# Reading a nanobody's interface with TonB, mutation by mutation

Our starting design is a 113-residue nanobody set against the energy transducer TonB from Desulfonema ishimotonii, and it sits mainly along the target's strands. Every structure and every change in binding we will see comes from computational prediction, with nothing measured at the bench.

The target sequence: MVEAPPSPLESIPSEFGVGDVDQVPEIVKKVEPMYPYRARRRNIHGEVVVRFLVSAAGHVERPSIVEARPGGVFEKSVLQAVRRWRFKPGYFKGKPVPTWVVLPIRFNLNG

The starting nanobody: QVQLVESGGGLVQPGRSLRLSCAASGYLLGLFDNAWYRQAPGKQRELVASISWNGGTDYADSVKGRFTISRDNGKNTVYLQMNSLKPEDTAVYYCNVEGFDYWGQGTQVTVSS

Predicted complex (target, then binder):
């Protein structure tokens, strides 16, 4: 879980965490990550935790990998997919605000 | 870090209604398919209702027409409206993020006269 950055005291961040907003971002367009061919062939399953900023316009910015299990297998697929996602933005006091999102993405061939 | 908290259960008479809530921290429930499951003592956990990330719903035959799953994506909460409750609905109800082993502690629903 990524919390809002520590306040540098006296400054209000222009970016929010999901716990800081009145309404969280809501997915509008979701693209499934591709299962990497080599992982599918070897029956490798896994999970990637990704973070990204949902802009006030609802676009994904600055995606990055927080954790990957296993490493080196699913990260690129996750990043390629989330960049194509679209959201209704988060809101604070009725205004759309940039909101950081952290989520796991599971890769499992049995389902 | 990831917590799902069910609430709204209780002891009610047959024919009454309850509304269950599942609040999440750490995850945006609307990015996932969500489901309610239930487990009566000595029985396997069974799917009750599901809602896809894009809003499609599905129900177990035993609850169709009586239960309604819904989600408020802005409030990051999933609901189960349970009408016309029957003794056979007695169980612990759990919310779940489909495809993940993330479960809440459950909320007890007891329907008896």
């Amino acid at each position: 879980m990524v919390e809002a950055p520590p306040s540098p005291l006296e400054s209000i961040p222009s970016e929010f965490g999901v716990g800081d907003v009145d309404q969280v971002p809501e997915i509008v367009k979701k693209v499934e990550p591709m299962y990497p061919y080599r992982a599918r062939r070897r029956n490798i399953h896994g999970e990637v935790v990704v973070r990204f900023l949902v802009s006030a316009a609802g676009h994904v910015e600055r995606p990055s990998i927080v954790e990957a299990r296993p490493g080196g297998v699913f990260e690129k697929s996750v990043l390629q997919a989330v960049r194509r996602w679209r959201f209704k933005p988060g809101y604070f006091k009725g205004k759309p605000v940039p909101t950081w999102v952290v989520l796991p993405i599971r890769f499992n061939l049995n389902g | 870090q990831v917590q799902l908290v069910e609430s709204g259960g209780g002891l009610v008479q047959p024919g009454r209604s309850l509304r269950l809530s599942c609040a999440a921290s750490g995850y945006l429930l609307g990015l996932f398919d969500n489901a309610w499951y239930r487990q009566a003592p000595g029985k396997q956990r069974e799917l009750v209702a599901s809602i896809s990330w894009n809003g499609g719903t599905d129900y177990a035959d035993s609850v169709k027409g009586r239960f309604t799953i819904s989600r408020d994506n802005g409030k990051n909460t999933v609901y189960l409206q349970m009408n016309s409750l029957k003794p056979e609905d007695t169980a612990v109800y759990y919310c779940n993020v489909e495809g993940f082993d993330y479960w809440g502690q459950g909320t007890q629903v007891t329907v008896s006269s």

We number residues sequentially along each chain, without an antibody numbering scheme. In the binder's CDR1, Y27, L28, L31 and F32 meet a largely hydrophobic surface that includes the target's V24, I27, W85, L103 and P104. W53 of CDR2 rests against target I27 and K30, while framework residues N73, G74 and N76 lie along target V24 and E26. From CDR3, F100 and Y102 both reach target P104.

Each mutant is compared with its parent, the best design up to that point. Mutations are always in the binder.

## F100→I

We begin in CDR3, where F100 lies against the target's P104 and R106, and trade its ring for a branched aliphatic chain.

The mutant is predicted to bind about as tightly as the parent, which we keep. I100 only grazes those two residues, and binder F32 loses touch with target L103. Apparently the phenyl ring adds little here that isoleucine cannot match.

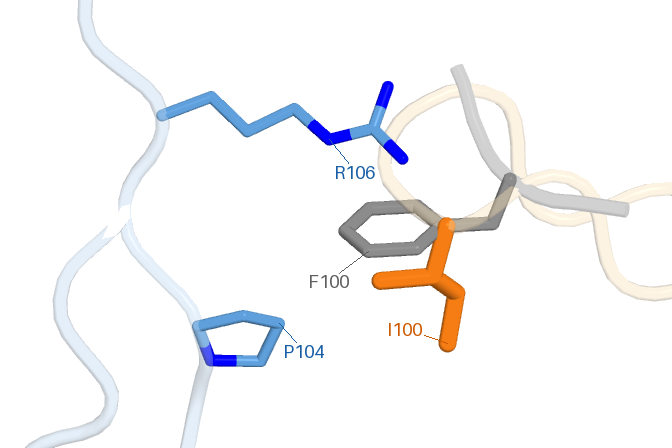
F100→I near target P104 and R106, with the old binder laid onto the new pose, the old side chain gray, the new one orange and target residues blue. Only one of the repeated predictions is pictured each time, with dashes for its possible hydrogen bonds; only those that persist from model to model count as bonds in the text.

## L28→P and G30→A

Now to CDR1. L28 nestles against target V24, P25 and V101, while G30 just brushes target I27.

Together these mutations give weaker predicted binding, and we set them aside. The mutant has no reliable pose, so we cannot read its contacts. Proline restricts the backbone and alanine removes glycine's freedom, so either could distort the loop.

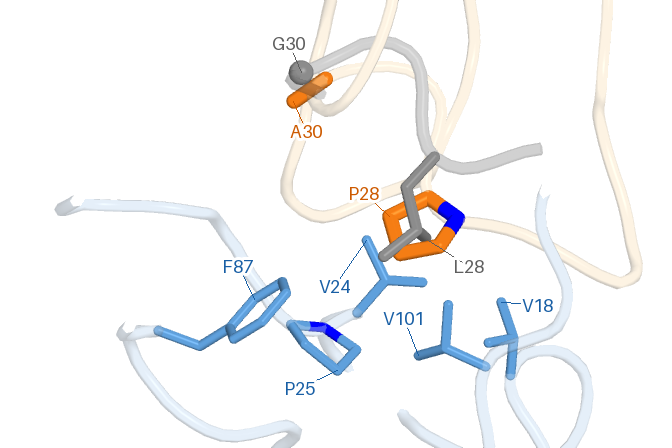
L28→P and G30→A, with target V18, V24, P25, F87 and V101.

## F100→Y

We return to F100, still against target P104 and R106, and add a hydroxyl to its ring.

This mutant is predicted to bind more tightly and becomes the parent. Y100 keeps both contacts and also hydrogen-bonds to the backbone of P104 and R106. The likely lesson is that a strand can offer exposed backbone groups, and tyrosine can satisfy them without giving up its packing.

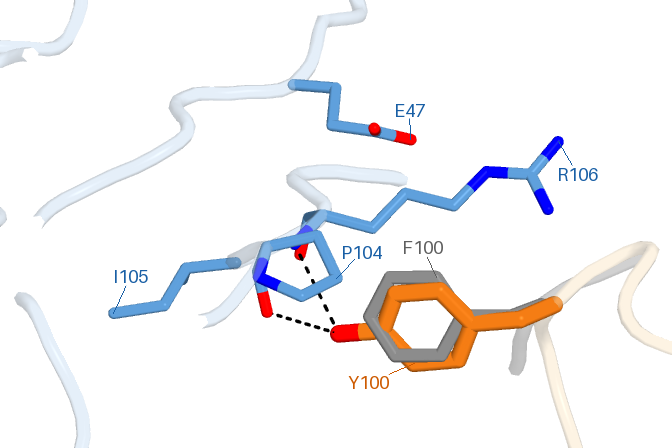
F100→Y, with target E47, P104, I105 and R106.

## L28→Y and G30→N

In this parent, L28 touches target V18, V24, P25 and V101, and G30 skims target I27. Both receive larger, more polar side chains.

The prediction is for much weaker binding, so the parent stays. No trustworthy pose emerges. Tyrosine may be too large for the leucine's niche, or the loop may need its glycine; the pair does not let us separate the two.

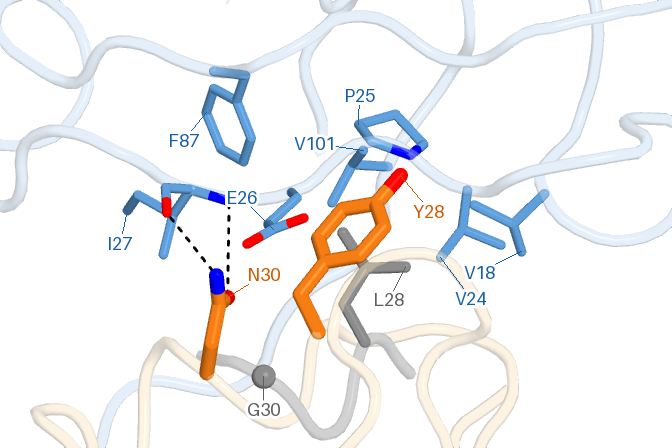
L28→Y and G30→N, with target V18, V24, P25, E26, I27, F87 and V101.

## F32→Y

F32 of CDR1 rests on target L103 and P104. Here too the mutation adds a single hydroxyl.

Predicted binding tightens, and we carry Y32 forward. The ring keeps both neighbors and gains a hydrogen bond to the backbone of P104. That bond plausibly accounts for the gain, and we now have two tyrosines, from different loops, holding the same short stretch of target backbone.

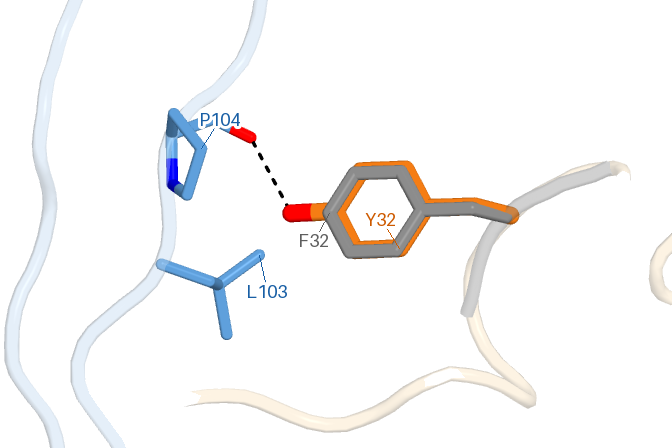
F32→Y, with target L103 and P104.

## G99→A

G99 in CDR3 hydrogen-bonds through its backbone to target R106. Alanine gives it a methyl group.

Predicted binding is essentially unchanged, and the parent keeps its glycine. A99 makes the same backbone bond and nothing new, which suggests that a methyl fits here but finds nothing useful to do.

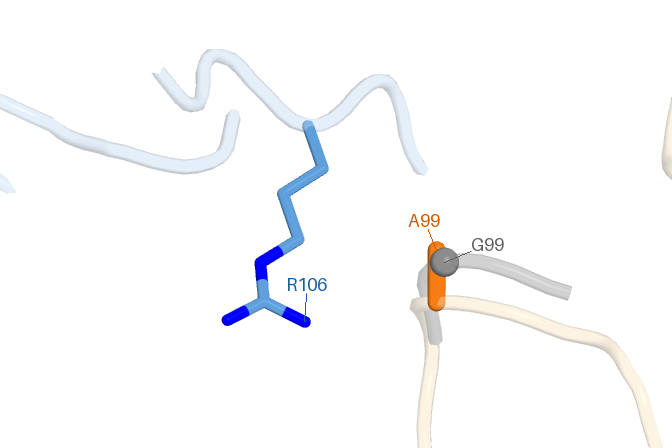
G99→A, with target R106.

## L29→A and L31→F

These CDR1 residues have very different surroundings. L29 makes no lasting contact with the target. L31 sits among target I27, K30, W85, F87 and L103, with a backbone hydrogen bond to K30.

The double mutant is predicted to bind more tightly, so both mutations enter the parent. A29 remains out of contact. F31 keeps the hydrogen bond and most of the old neighbors, exchanging F87 for I105, while binder L28 picks up F87. A larger ring may fill this hydrophobic patch better, although we cannot credit it alone, since trimming position 29 could also help the loop settle.

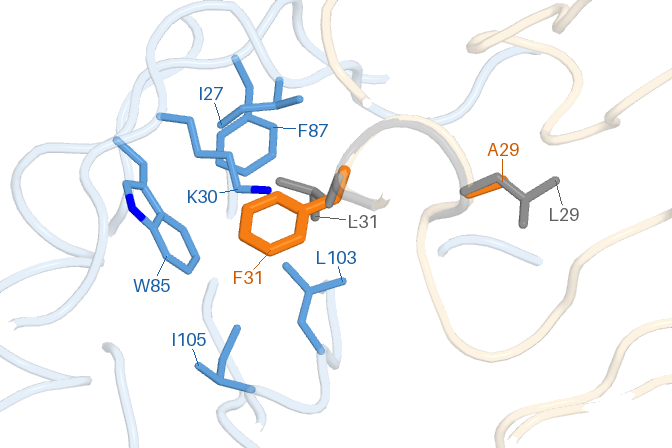
L31→F and L29→A, with target I27, K30, W85, F87, L103 and I105.

## Y32→I

Y32 lies on target L103 and P104 and hydrogen-bonds to the P104 backbone. Isoleucine is hydrophobic too, but has neither ring nor hydroxyl.

This mutant is predicted to bind far more weakly, and we discard it. Its placement on the target is too uncertain to interpret. Since phenylalanine holds a pose without the hydroxyl, the ring's shape and reach are probably what is missing.

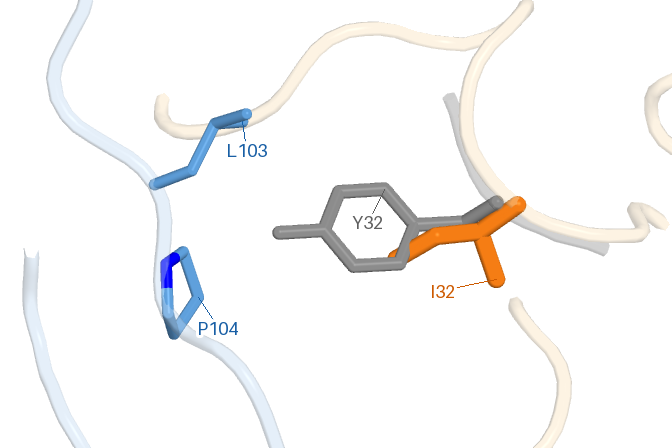
Y32→I, with target L103 and P104.

## G99→L

Back at G99, with its backbone bond to target R106, we introduce the bulk of a leucine.

Binding is predicted to weaken, so glycine stays. The backbone bond survives, but binder Y102 loses its contact with target P104 and a hydrogen bond it makes to target E47 in the parent. The larger side chain may be nudging CDR3 out of position, and those lost contacts could be just a symptom.

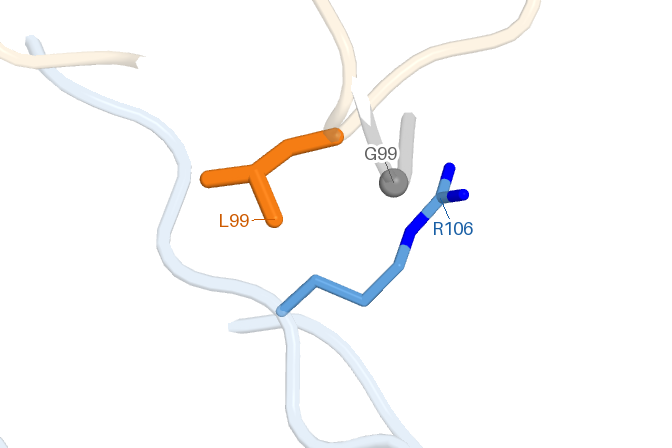
G99→L, with target R106.

## L28→N and Y32→S

L28 now touches target V24, P25, F87, V101 and L103, while Y32 covers L103 and P104 and bonds to the P104 backbone. Both become small polar residues.

We see a large drop in predicted binding and keep the parent. The mutant finds no dependable pose. Removing two hydrophobic side chains from a hydrophobic surface is a likely cause, though we cannot divide the loss between them.

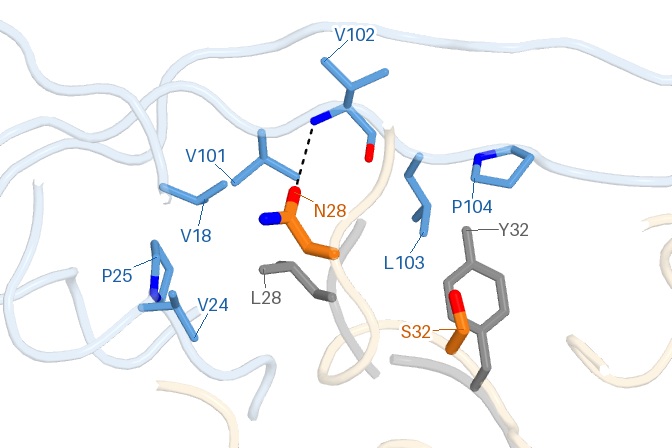
L28→N and Y32→S, with target V18, V24, P25, V101, V102, L103 and P104.

## Y102→V

The binder's Y102 hydrogen-bonds to target E47 and leans on P104. Valine is much shorter and has no polar group.

The mutant is predicted to bind about as well as the parent, which remains in place. Yet V102 has no steady contact with the target. So the tyrosine's interactions seem dispensable, and their loss alone is unlikely to explain G99→L. A hydrogen bond in a model need not be a valuable one.

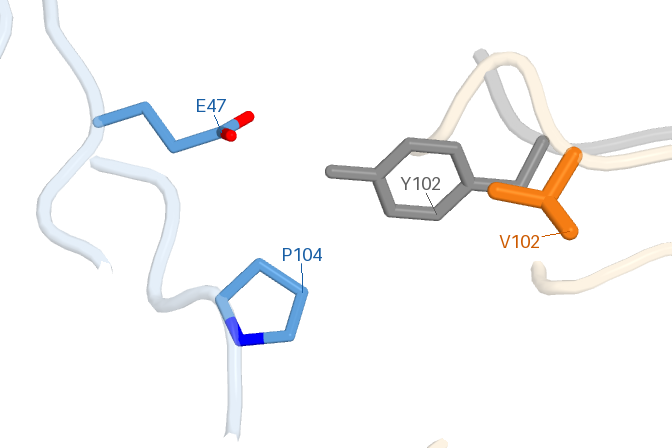
Y102→V, with target E47 and P104.

## F31→R

F31 is surrounded by target I27, K30, W85, L103 and I105, and its backbone bonds to K30. Arginine brings a long, positively charged side chain.

Much weaker binding is predicted, and F31 stays. There is no convincing pose to inspect. We can infer that a charge is costly among these hydrophobic groups, particularly beside the target's own positive K30.

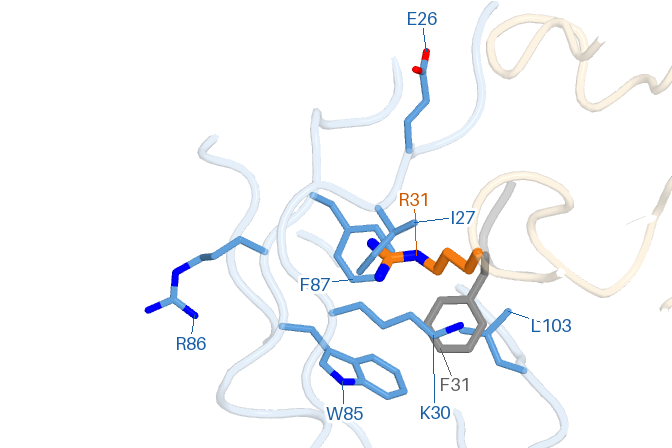
F31→R laid onto the earlier design's pose, with target E26, I27, K30, W85, R86, F87 and L103.

## G99→V

This time G99, whose backbone bonds to target R106, becomes valine, which branches close to the main chain.

The mutant is predicted to bind more weakly and is not carried forward. V99 keeps the bond and even adds packing against R106, while binder Y102 again parts from target E47 and P104. With alanine tolerated and both larger residues penalized, this part of the loop appears to have little room.

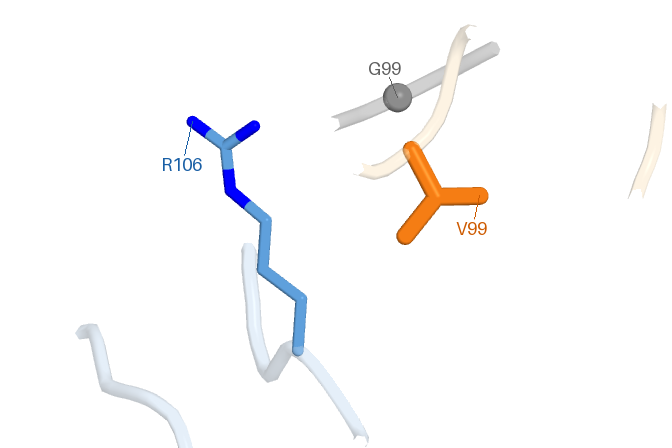
G99→V, with target R106.

## Y32→Q

Glutamine can form hydrogen bonds but has no ring. We put it in place of Y32, which lies over target L103 and P104 and bonds to the P104 backbone.

Predicted binding falls steeply, so we retain tyrosine. Q32 leaves those residues and hydrogen-bonds to target K30. Binder Y27 now presses on L103 and P104, L28 loses target P25 and F87, and Y102 loses its bond to target E47. The interface seems to rearrange around the missing ring, and the new contacts do not compensate.

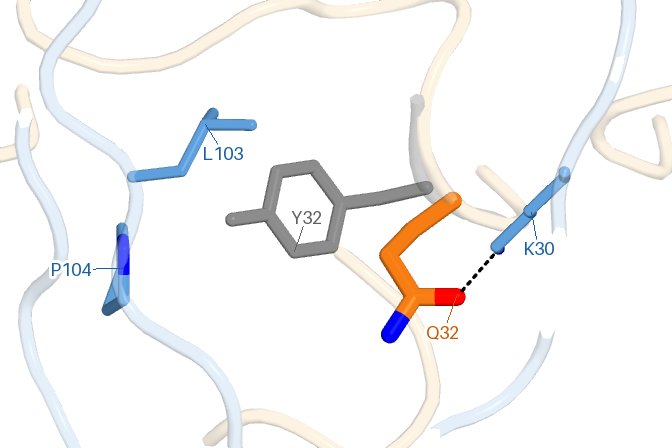
Y32→Q, with target K30, L103 and P104.

## Y100→S

Y100 rests against target P104 and R106 and hydrogen-bonds to the backbone of both. Serine keeps a hydroxyl, on a much shorter stalk.

This one is predicted to bind more weakly, leaving the parent unchanged. S100 makes only glancing contact with R106, and the hydrogen bonds are gone. The hydroxyl presumably needs tyrosine's length to reach the strand.

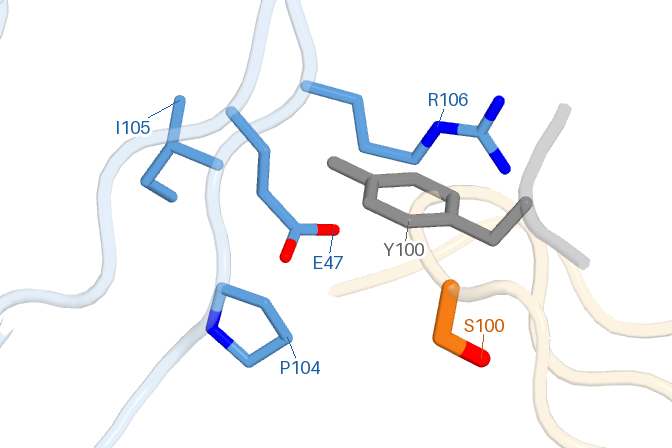
Y100→S, with target E47, P104, I105 and R106.

## Y27→A and Y102→R

The binder's Y27 lightly touches target V102, L103 and P104. The binder's Y102 contacts target P104 and hydrogen-bonds to E47.

The pair weakens predicted binding, and we keep neither mutation. Neither new residue holds a steady contact, so no lasting salt bridge forms with E47. Binder G99 and Y100 also lose their hydrogen bonds to target R106. Because valine is tolerated at 102, the cause may be arginine's charge or bulk, or the loss of Y27.

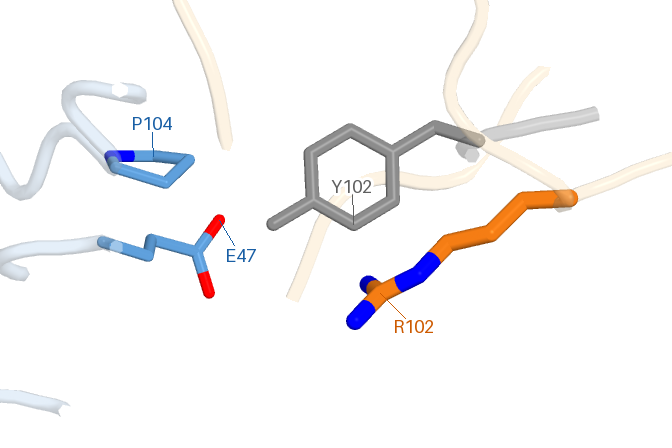
Y102→R, from the double mutant, with target E47 and P104.

## E98→I

E98 in CDR3 has no steady contact with the target. The mutation replaces its negative charge with a branched hydrophobic side chain.

Tighter binding is predicted, and this mutant becomes the parent. I98 makes no steady target contact either, so the contacts do not explain the gain. It may support the shape of the binder's loops, but that is conjecture.

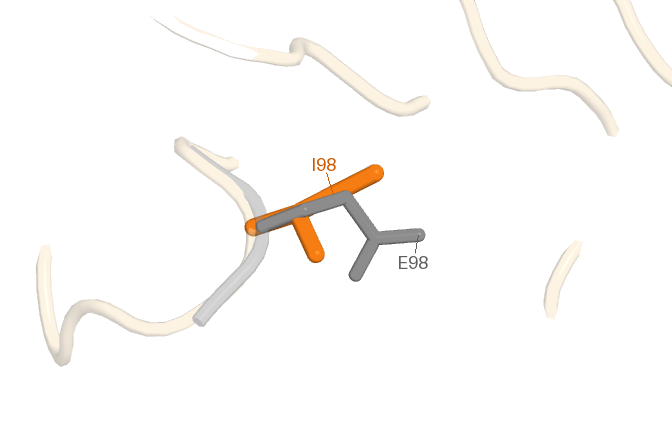
E98→I, with no target residue close enough to be drawn.

## Y32→V

Here Y32, still on target L103 and P104 and bonded to the P104 backbone, gives way to the compact, hydrophobic valine.

The mutant is predicted to bind far more weakly, and the parent stands. No reliable pose is found. As with isoleucine, hydrophobicity without an aromatic ring appears insufficient here.

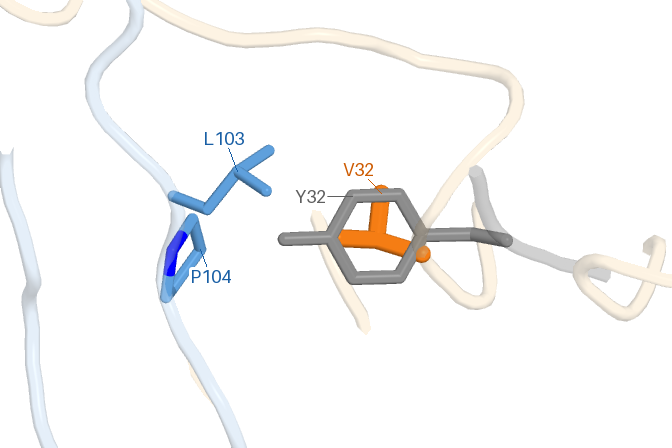
Y32→V, with target L103 and P104.

## The resulting design

The best design carries L29→A, L31→F, F32→Y, E98→I and F100→Y. It has a confidently modelled interface and is predicted to bind far more tightly than the starting nanobody.

Its sequence: QVQLVESGGGLVQPGRSLRLSCAASGYLAGFYDNAWYRQAPGKQRELVASISWNGGTDYADSVKGRFTISRDNGKNTVYLQMNSLKPEDTAVYYCNVIGYDYWGQGTQVTVSS

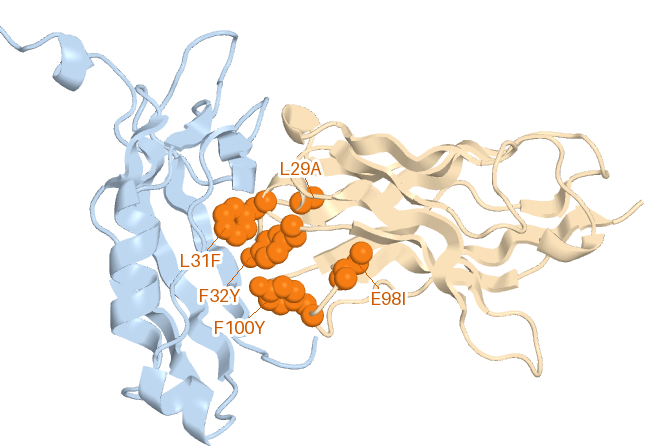
The whole final complex, with the target pale blue, the binder pale orange and the side chains that differ from the start as orange spheres.

## What this target wants

The predictions favor hydrophobic coverage from CDR1, together with hydrogen bonds to the target's backbone at P104 and R106. Binder position 32 wants an aromatic ring over target L103 and P104, preferably tyrosine. Position 100 also favors tyrosine, whose hydroxyl reaches the same strand.

Position 31 suits a large hydrophobic residue among target I27, W85, L103 and I105; phenylalanine is favored in combination with A29. L28 and G30 are worth keeping, though they are only ever changed in double mutants. Position 99 should stay as small as glycine or alanine, and isoleucine is preferred over glutamate at 98 for reasons we cannot see. Position 102 can give up its contacts at little predicted cost. W53 and the framework contacts persist but remain untested.

What the predictions tell us to avoid is a non-aromatic residue at 32, a positive charge at 31, bulk at 99 and a short polar side chain at 100.